User: The target is a bacterial SWIM-type domain-containing protein, or possibly one domain of it. Its sequence is: MARITLFAQSDAEEPFEVVFTREDGKLTIRCNCPEGISDRICEHKTRLASNDYLMLANPGEMRELMEAHLWVIQSPVSDLLLRLFDLQRDDKQDDRLREKIEHEIALAMKEGSLIDSP

The starting design is an 80-residue minibinder: NEPLEEFEEEFDFFFYVLKKLAKRLKRLIGSDDGSEHRIEYVLAQIIYSIEAIVYFMESFEQYMEEERNRRRRRRRRRRR

In silico complex, binder last:
């Protein structure tokens, strides 16, 4: 088992904790923010999984962020995140499709998704 | 393990990630579903990766400078 813990920007007094776990070829992502505790997607998980270092509370964790991002690139979560980003920027604002994609991402992060690694 | 050997291993890792992202970008540019938004997303990931590499390089340079300073101090103490 490999584990990467990153601290995410927060309006609260303490940063939120986002944990990437690679176990038996499966990637899980958890966040201790209110949305993450409810097993929903949150901006902390989605931005860190997208290699967005501006979400890091601690810039000294950039190497760890790169490795966590590699795990995401090698999983089906990366294409779902790409699709979500596209929908969020779309003028049409298809809420039903967006919510479906958000649900798929949340489920993959909670239960684990296979990493396509050699 | 030599510090240079560890540095080379980290470079191999960072460039592997960059190669994966470059392939993803080329696929989007060459396909009909390579929207401007999707291209922006992958470009942002590439830019973030480059900035992480720069941060790593600066940290490594600082570590090597500190190591050279420790070696200079040890040589002066031996000469006393």
């Amino acid at each position: 088992m490999a584990r990467i813990t990153l601290f995410a920007q927060s309006d609260a007094e303490e940063p939120f904790e986002v944990v990437f776990t690679r176990e038996d070829g499966k990637l899980t992502i958890r966040c201790n923010c209110p949305e993450g505790i409810s097993d929903r997607i949150c901006e902390h998980k989605t931005r860190l999984a997208s290699n967005d270092y501006l979400m890091l509370a601690n810039p000294g964790e950039m190497r760890e962020l790169m490795e966590a991002h590699l795990w995401v690139i090698q999983s089906p979560v990366s294409d779902l995140l790409l699709r979500l980003f596209d929908l969020q920027r779309d003028d049409k604002q298809d809420d039903r499709l967006r919510e479906k994609i958000e649900h798929e991402i949340a489920l993959a992060m909670k239960e684990g998704s296979l990493i396509d690694s050699p | 393990n030599e510090p240079l050997e560890e540095f080379e291993e980290e470079f191999d890792f960072f460039f592997y990630v960059l190669k994966k992202l470059a392939k993803r970008l080329k696929r989007l540019i060459g396909s009909d579903d390579g929207s401007e938004h999707r291209i922006e997303y992958v470009l942002a990931q590439i830019i973030y990766s480059i900035e992480a590499i720069v941060y790593f390089m600066e940290s490594f340079e600082q570590y090597m400078e500190e190591e050279r300073n420790r070696r200079r101090r040890r040589r002066r103490r031996r000469r006393r």

What is the site like?

Reply: It is mostly helical, and the binder lays two helices against it. The target offers nonpolar side chains such as M62, M66, L70 and L82, polar ones such as N51 and H69, and charged ones such as R63 and D86. Every structure here, like every gain, loss or tie, is a computational estimate rather than a measurement.

User: On the binder's second helix, R38 rests against the target's L82 and forms a salt bridge with D86, though it sits near the positive R83. Does R38V give better predicted affinity than the starting design has?

Reply: No, predicted affinity is poorer, and no reliable binding pose emerges. Valine is probably too short to cover the surface that arginine reaches. The starting design remains the current lead.

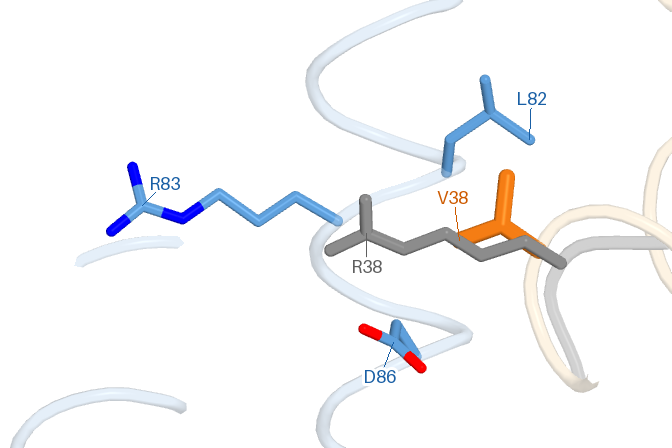
R38V beside the target's L82, R83 and D86, with the old side chain gray, the new one orange and target residues blue. Here and below, any dashes link polar atoms that lie close in one sampled model; some don't hold up in repeat predictions, and the text doesn't count them.

User: E10, on the first helix, lies against the target's R63 in a salt bridge. Where does the E10K variant land relative to the current lead?

Reply: Far below it in the predictions, without a dependable pose. Lysine likely turns attraction to R63 into repulsion.

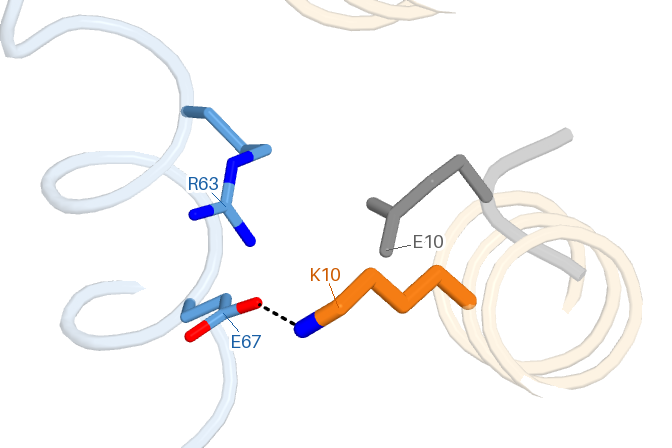
E10K with the target's R63 and E67.

User: Y16 touches the target's L70. R24 hydrogen-bonds to the S78 backbone and pairs with D79, while Q45 meets H69 and makes a backbone hydrogen bond to N51. Say whether Y16H, R24Q and Q45N together raise predicted binding.

Reply: They don't; they lower it sharply, and the model cannot place the binder with confidence. All three side chains shrink and may fall short of their partners, but their effects can't be separated.

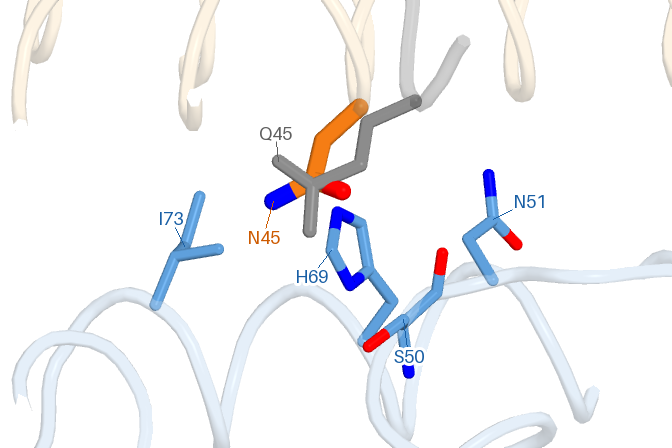
Q45N with the target's S50, N51, H69 and I73.

User: F13 lies across the target's R63, M66, E67 and L70, V17 touches M66 and L70, and V42 grazes L82. Would F13Y, V17I and V42A hurt how this binder sticks?

Reply: Yes, they're predicted to hurt, leaving the pose uncertain. An added hydroxyl and a larger branched side chain might crowd the target's M66 and L70, though V42A could also contribute.

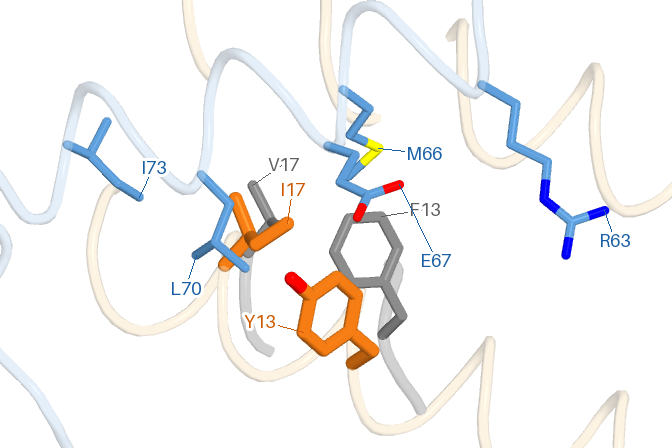
F13Y and V17I with the target's R63, M66, E67, L70 and I73.

User: F14 rests on the target's R63 and M66, and L21 on I73. Could you tell me whether F14E and L21F, combined with E10K and Q45A, improve affinity?

Reply: No, predicted affinity drops steeply, with no trustworthy pose. E10K is very damaging alone, so this says little about the other mutations.

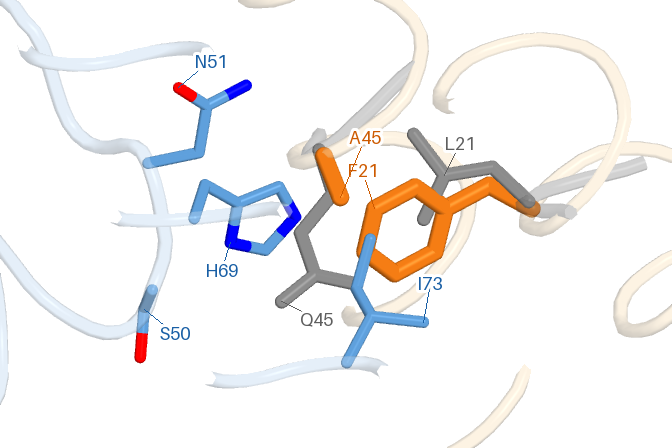
L21F and Q45A, overlaid on the current lead's pose, with the target's S50, N51, H69 and I73.

User: Y41 hydrogen-bonds to the target's S50 and nestles against L81, L82 and F85. Does Y41M, together with F13W, Y16F and R38H, give better affinity than the current lead has?

Reply: No, computed affinity is much poorer, and no convincing pose appears. Losing the ring at binder position 41 or enlarging the one at 13 could spoil the fit, but no single mutation can be blamed.

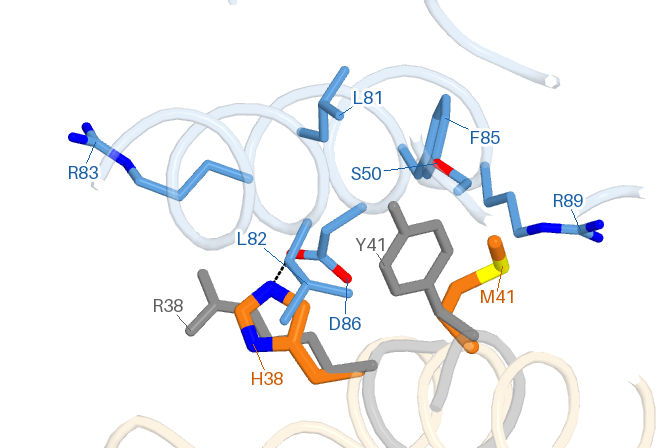
Y41M and R38H with the target's S50, L81, L82, R83, F85, D86 and R89.

User: Take V17 alone, against the target's M66 and L70. Where does the V17R variant land?

Reply: Far below the current lead, by prediction, and its placement is unresolved. A long, charged side chain probably cannot settle into the greasy space that valine fills.

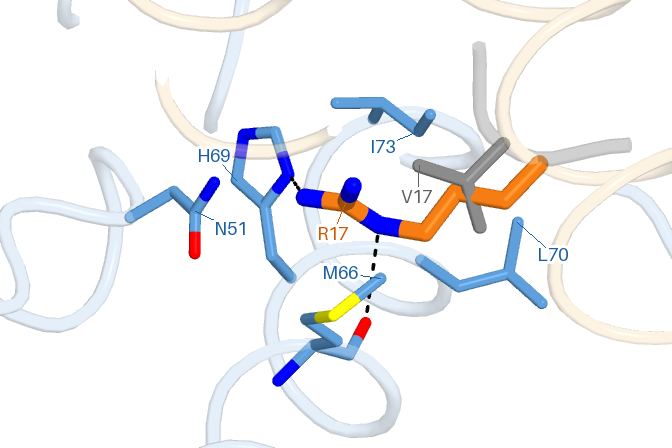
V17R with the target's N51, M66, H69, L70 and I73.

User: Y16 leans on the target's L70. Say whether Y16F alone raises binding.

Reply: It doesn't; predicted binding is flat. Phenylalanine keeps the L70 contact, suggesting that the hydroxyl is dispensable. Elsewhere, the binder's Y48 loses a hydrogen bond to the target's D52. The mutation isn't kept.

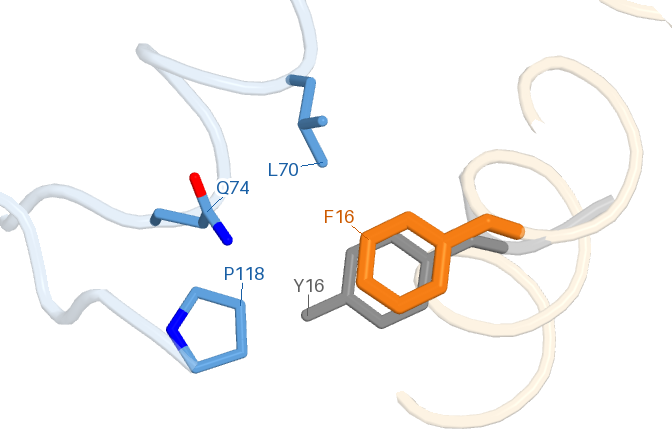
Y16F with the target's L70, Q74 and P118.

User: The binder's A52, on the second helix, touches the target's M62 and M66. Would A52I hurt how it sticks?

Reply: No, it should help a great deal, according to the predictions. Isoleucine keeps both methionine contacts and also reaches the target's Y53. It likely fills a hydrophobic hollow that alanine leaves partly empty. This variant becomes the current lead.

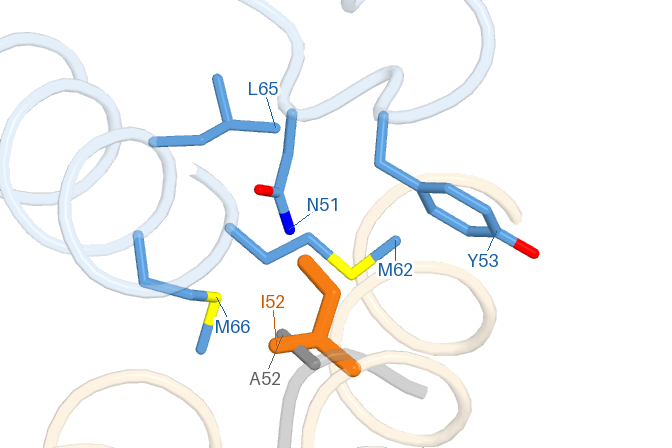
A52I with the target's N51, Y53, M62, L65 and M66.

User: Y16 meets the target's L70, Y41 sits among S50, L81, L82 and F85, and E51 hydrogen-bonds to Y53. A22 has no lasting target contact. Do Y16K, A22I, Y41V and E51Q improve affinity?

Reply: No, modelled affinity drops heavily. K16 only brushes the target's L70, and V41 keeps L82 and F85 but loses S50 and L81. Q51 preserves the Y53 bond, and I22 stays out of contact. Removing two aromatic rings is a plausible cause, despite new contacts elsewhere, including a salt bridge from the binder's E40 to the target's R89.

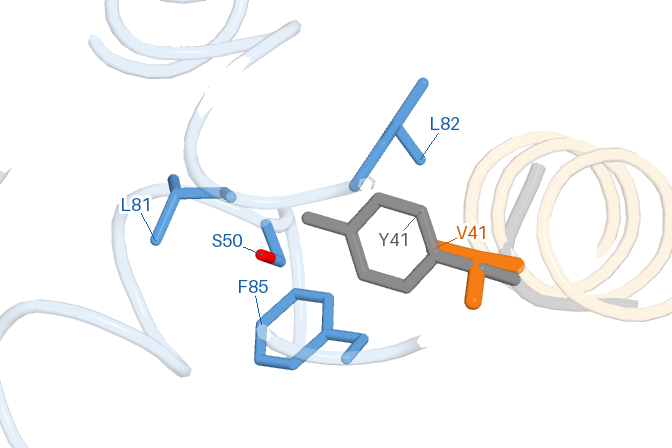
Y41V with the target's S50, L81, L82 and F85.

User: E10 pairs with the target's R63, L21 touches I73, and the loop residue S35 hydrogen-bonds to D86. Do E10D, L21Q and S35T give better affinity than the current lead has?

Reply: Yes, better predicted affinity, and all three carry forward. D10 and T35 keep those polar links, while Q21 trades the target's I73 for a hydrogen bond to H69. The binder's K20, E40 and Q45 gain contacts with the target's L70, R89 and S50, respectively, though R24 loses its salt bridge. The H69 bond may help, but the credit belongs to the set.

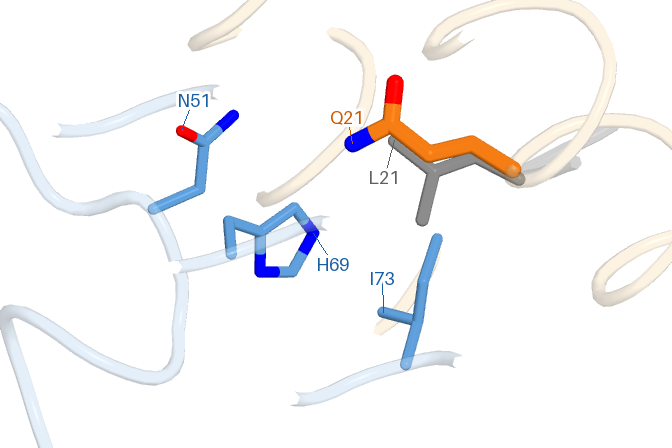
L21Q with the target's N51, H69 and I73.

User: H37 touches the target's D86 and R89, R38 pairs with D86, and Y48 lies along N51, D52 and Y53. Where does a variant with H37F, R38M and Y48N land?

Reply: On par with the current lead in the predictions, so it isn't adopted. F37 retains only the target's R89, M38 spreads over L82, R83 and D86, and N48 touches Y53 and hydrogen-bonds to the N51 backbone. Salt bridges from binder positions 38 and 40 disappear, so gains and losses may cancel.

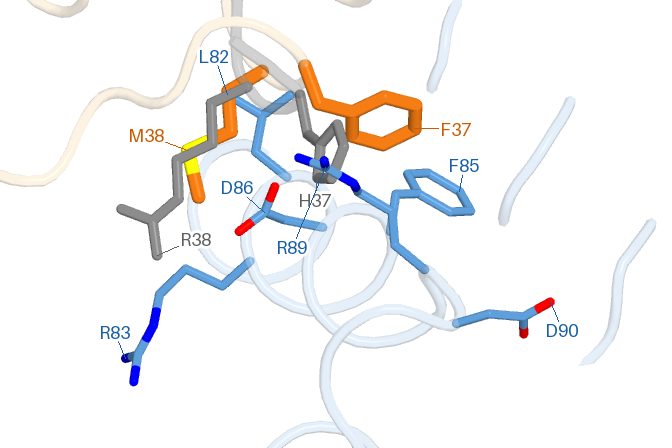
R38M and H37F with the target's L82, R83, F85, D86, R89 and D90.

User: Q21 now hydrogen-bonds to the target's H69. Say whether Q21Y raises binding.

Reply: It doesn't; it lowers predicted binding greatly. Yet tyrosine keeps that bond and presses against the target's H69 and I73, while the binder's Q45 loses touch with S50. These contacts don't explain so large a drop, though the ring may be too bulky here.

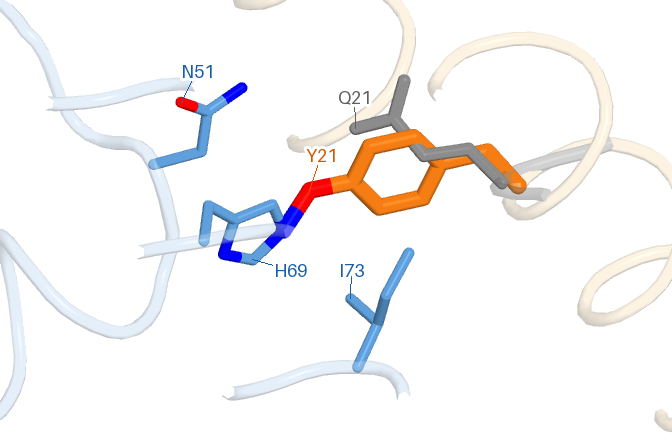
Q21Y with the target's N51, H69 and I73.

User: R24 hydrogen-bonds to the target's S78 backbone, and R38 still pairs with D86 near R83. The binder's R73 and R75 make no stable target contact. Would R24Y, R38M, R73H and R75F hurt how it sticks?

Reply: No, they're predicted to help, and this variant becomes the current lead. Y24 hydrogen-bonds to the target's S78 and D79 and rests against S78 and L82. M38 covers L82, R83 and D86 without bringing a like charge near R83. The binder's Y41 exchanges the target's S50 and L81 for a bond to the F85 backbone, while H73 and F75 stay out of contact. Tyrosine's mix of ring and hydroxyl is an appealing explanation, but it isn't tested alone.

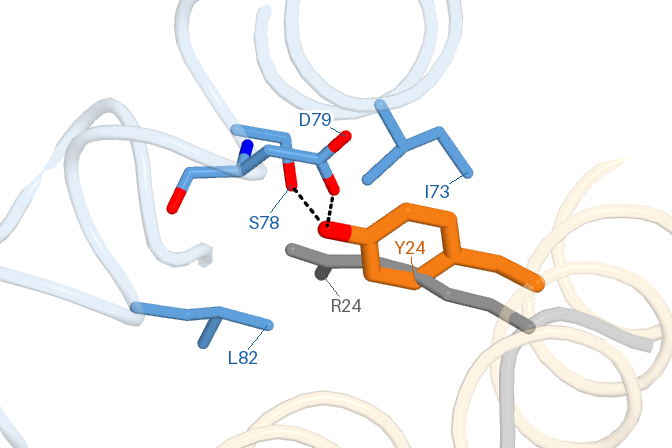
R24Y with the target's I73, S78, D79 and L82.

User: D10 pairs with the target's R63, R27 skims D79, L28 touches L82, and Y48 lies along N51, D52 and Y53. Do D10S, R27F, L28W and Y48V improve affinity?

Reply: No, predicted affinity falls a long way, and no pose is credible. The lost salt bridge, two bulky new rings or the smaller residue at binder position 48 could each be responsible.

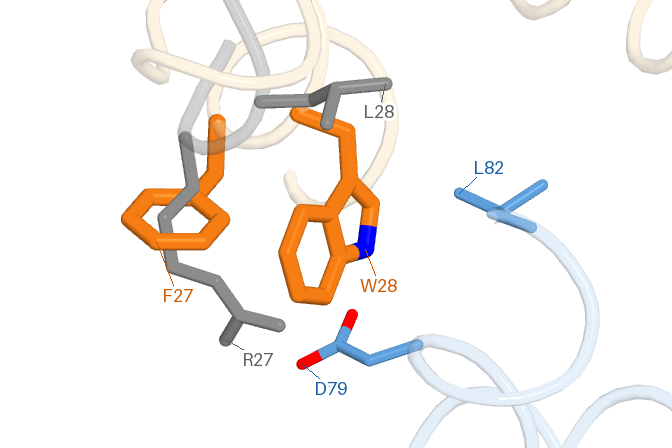
L28W and R27F, overlaid on the current lead's pose, with the target's D79 and L82.

User: Q45 touches the target's S50 and H69 and makes a backbone hydrogen bond to N51. Does Q45A alone give better affinity than the current lead has?

Reply: No, predicted affinity is much poorer. The binder adopts a different pose, in which alanine has no consistent target contact. Glutamine probably helps seat the second helix.

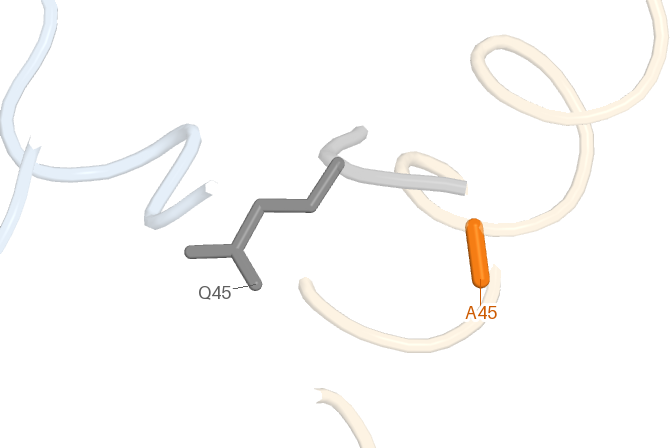
Q45A, with the earlier binder overlaid on the variant's pose and no target residue near enough to draw.

User: Which design is best overall?

Reply: The one carrying E10D, L21Q, R24Y, S35T, R38M, A52I, R73H and R75F. It is predicted to bind far better than the start, with a confidently modelled interface.

Its sequence is: NEPLEEFEEDFDFFFYVLKKQAKYLKRLIGSDDGTEHMIEYVLAQIIYSIEIIVYFMESFEQYMEEERNRRRHRFRRRRR

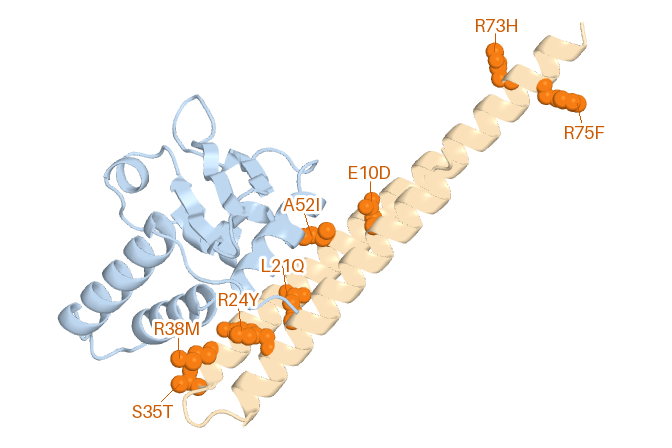
The whole final complex, with the target pale blue, the binder pale orange and side chains that differ from the start as orange spheres.

User: What does this target want from a binder?

Reply: The predictions favor nonpolar coverage of the target's M62, M66 and L70, supplied by the binder's F13, F14, V17, Y55 and especially I52. Either tyrosine or phenylalanine suits binder position 16.

Around that patch, they favor an acid at binder position 10 facing the target's R63, and glutamines at 21 and 45 near its H69. Toward the target's L82, F85 and D86, the best design uses Y24, T35, M38 and Y41, though the evidence for these comes from combined mutations.

In the binder, the predictions argue against a positive charge at 10 or 17, a bulky ring at 21, and short side chains at 38 or 45. Added bulk appears useful only where there is room for it.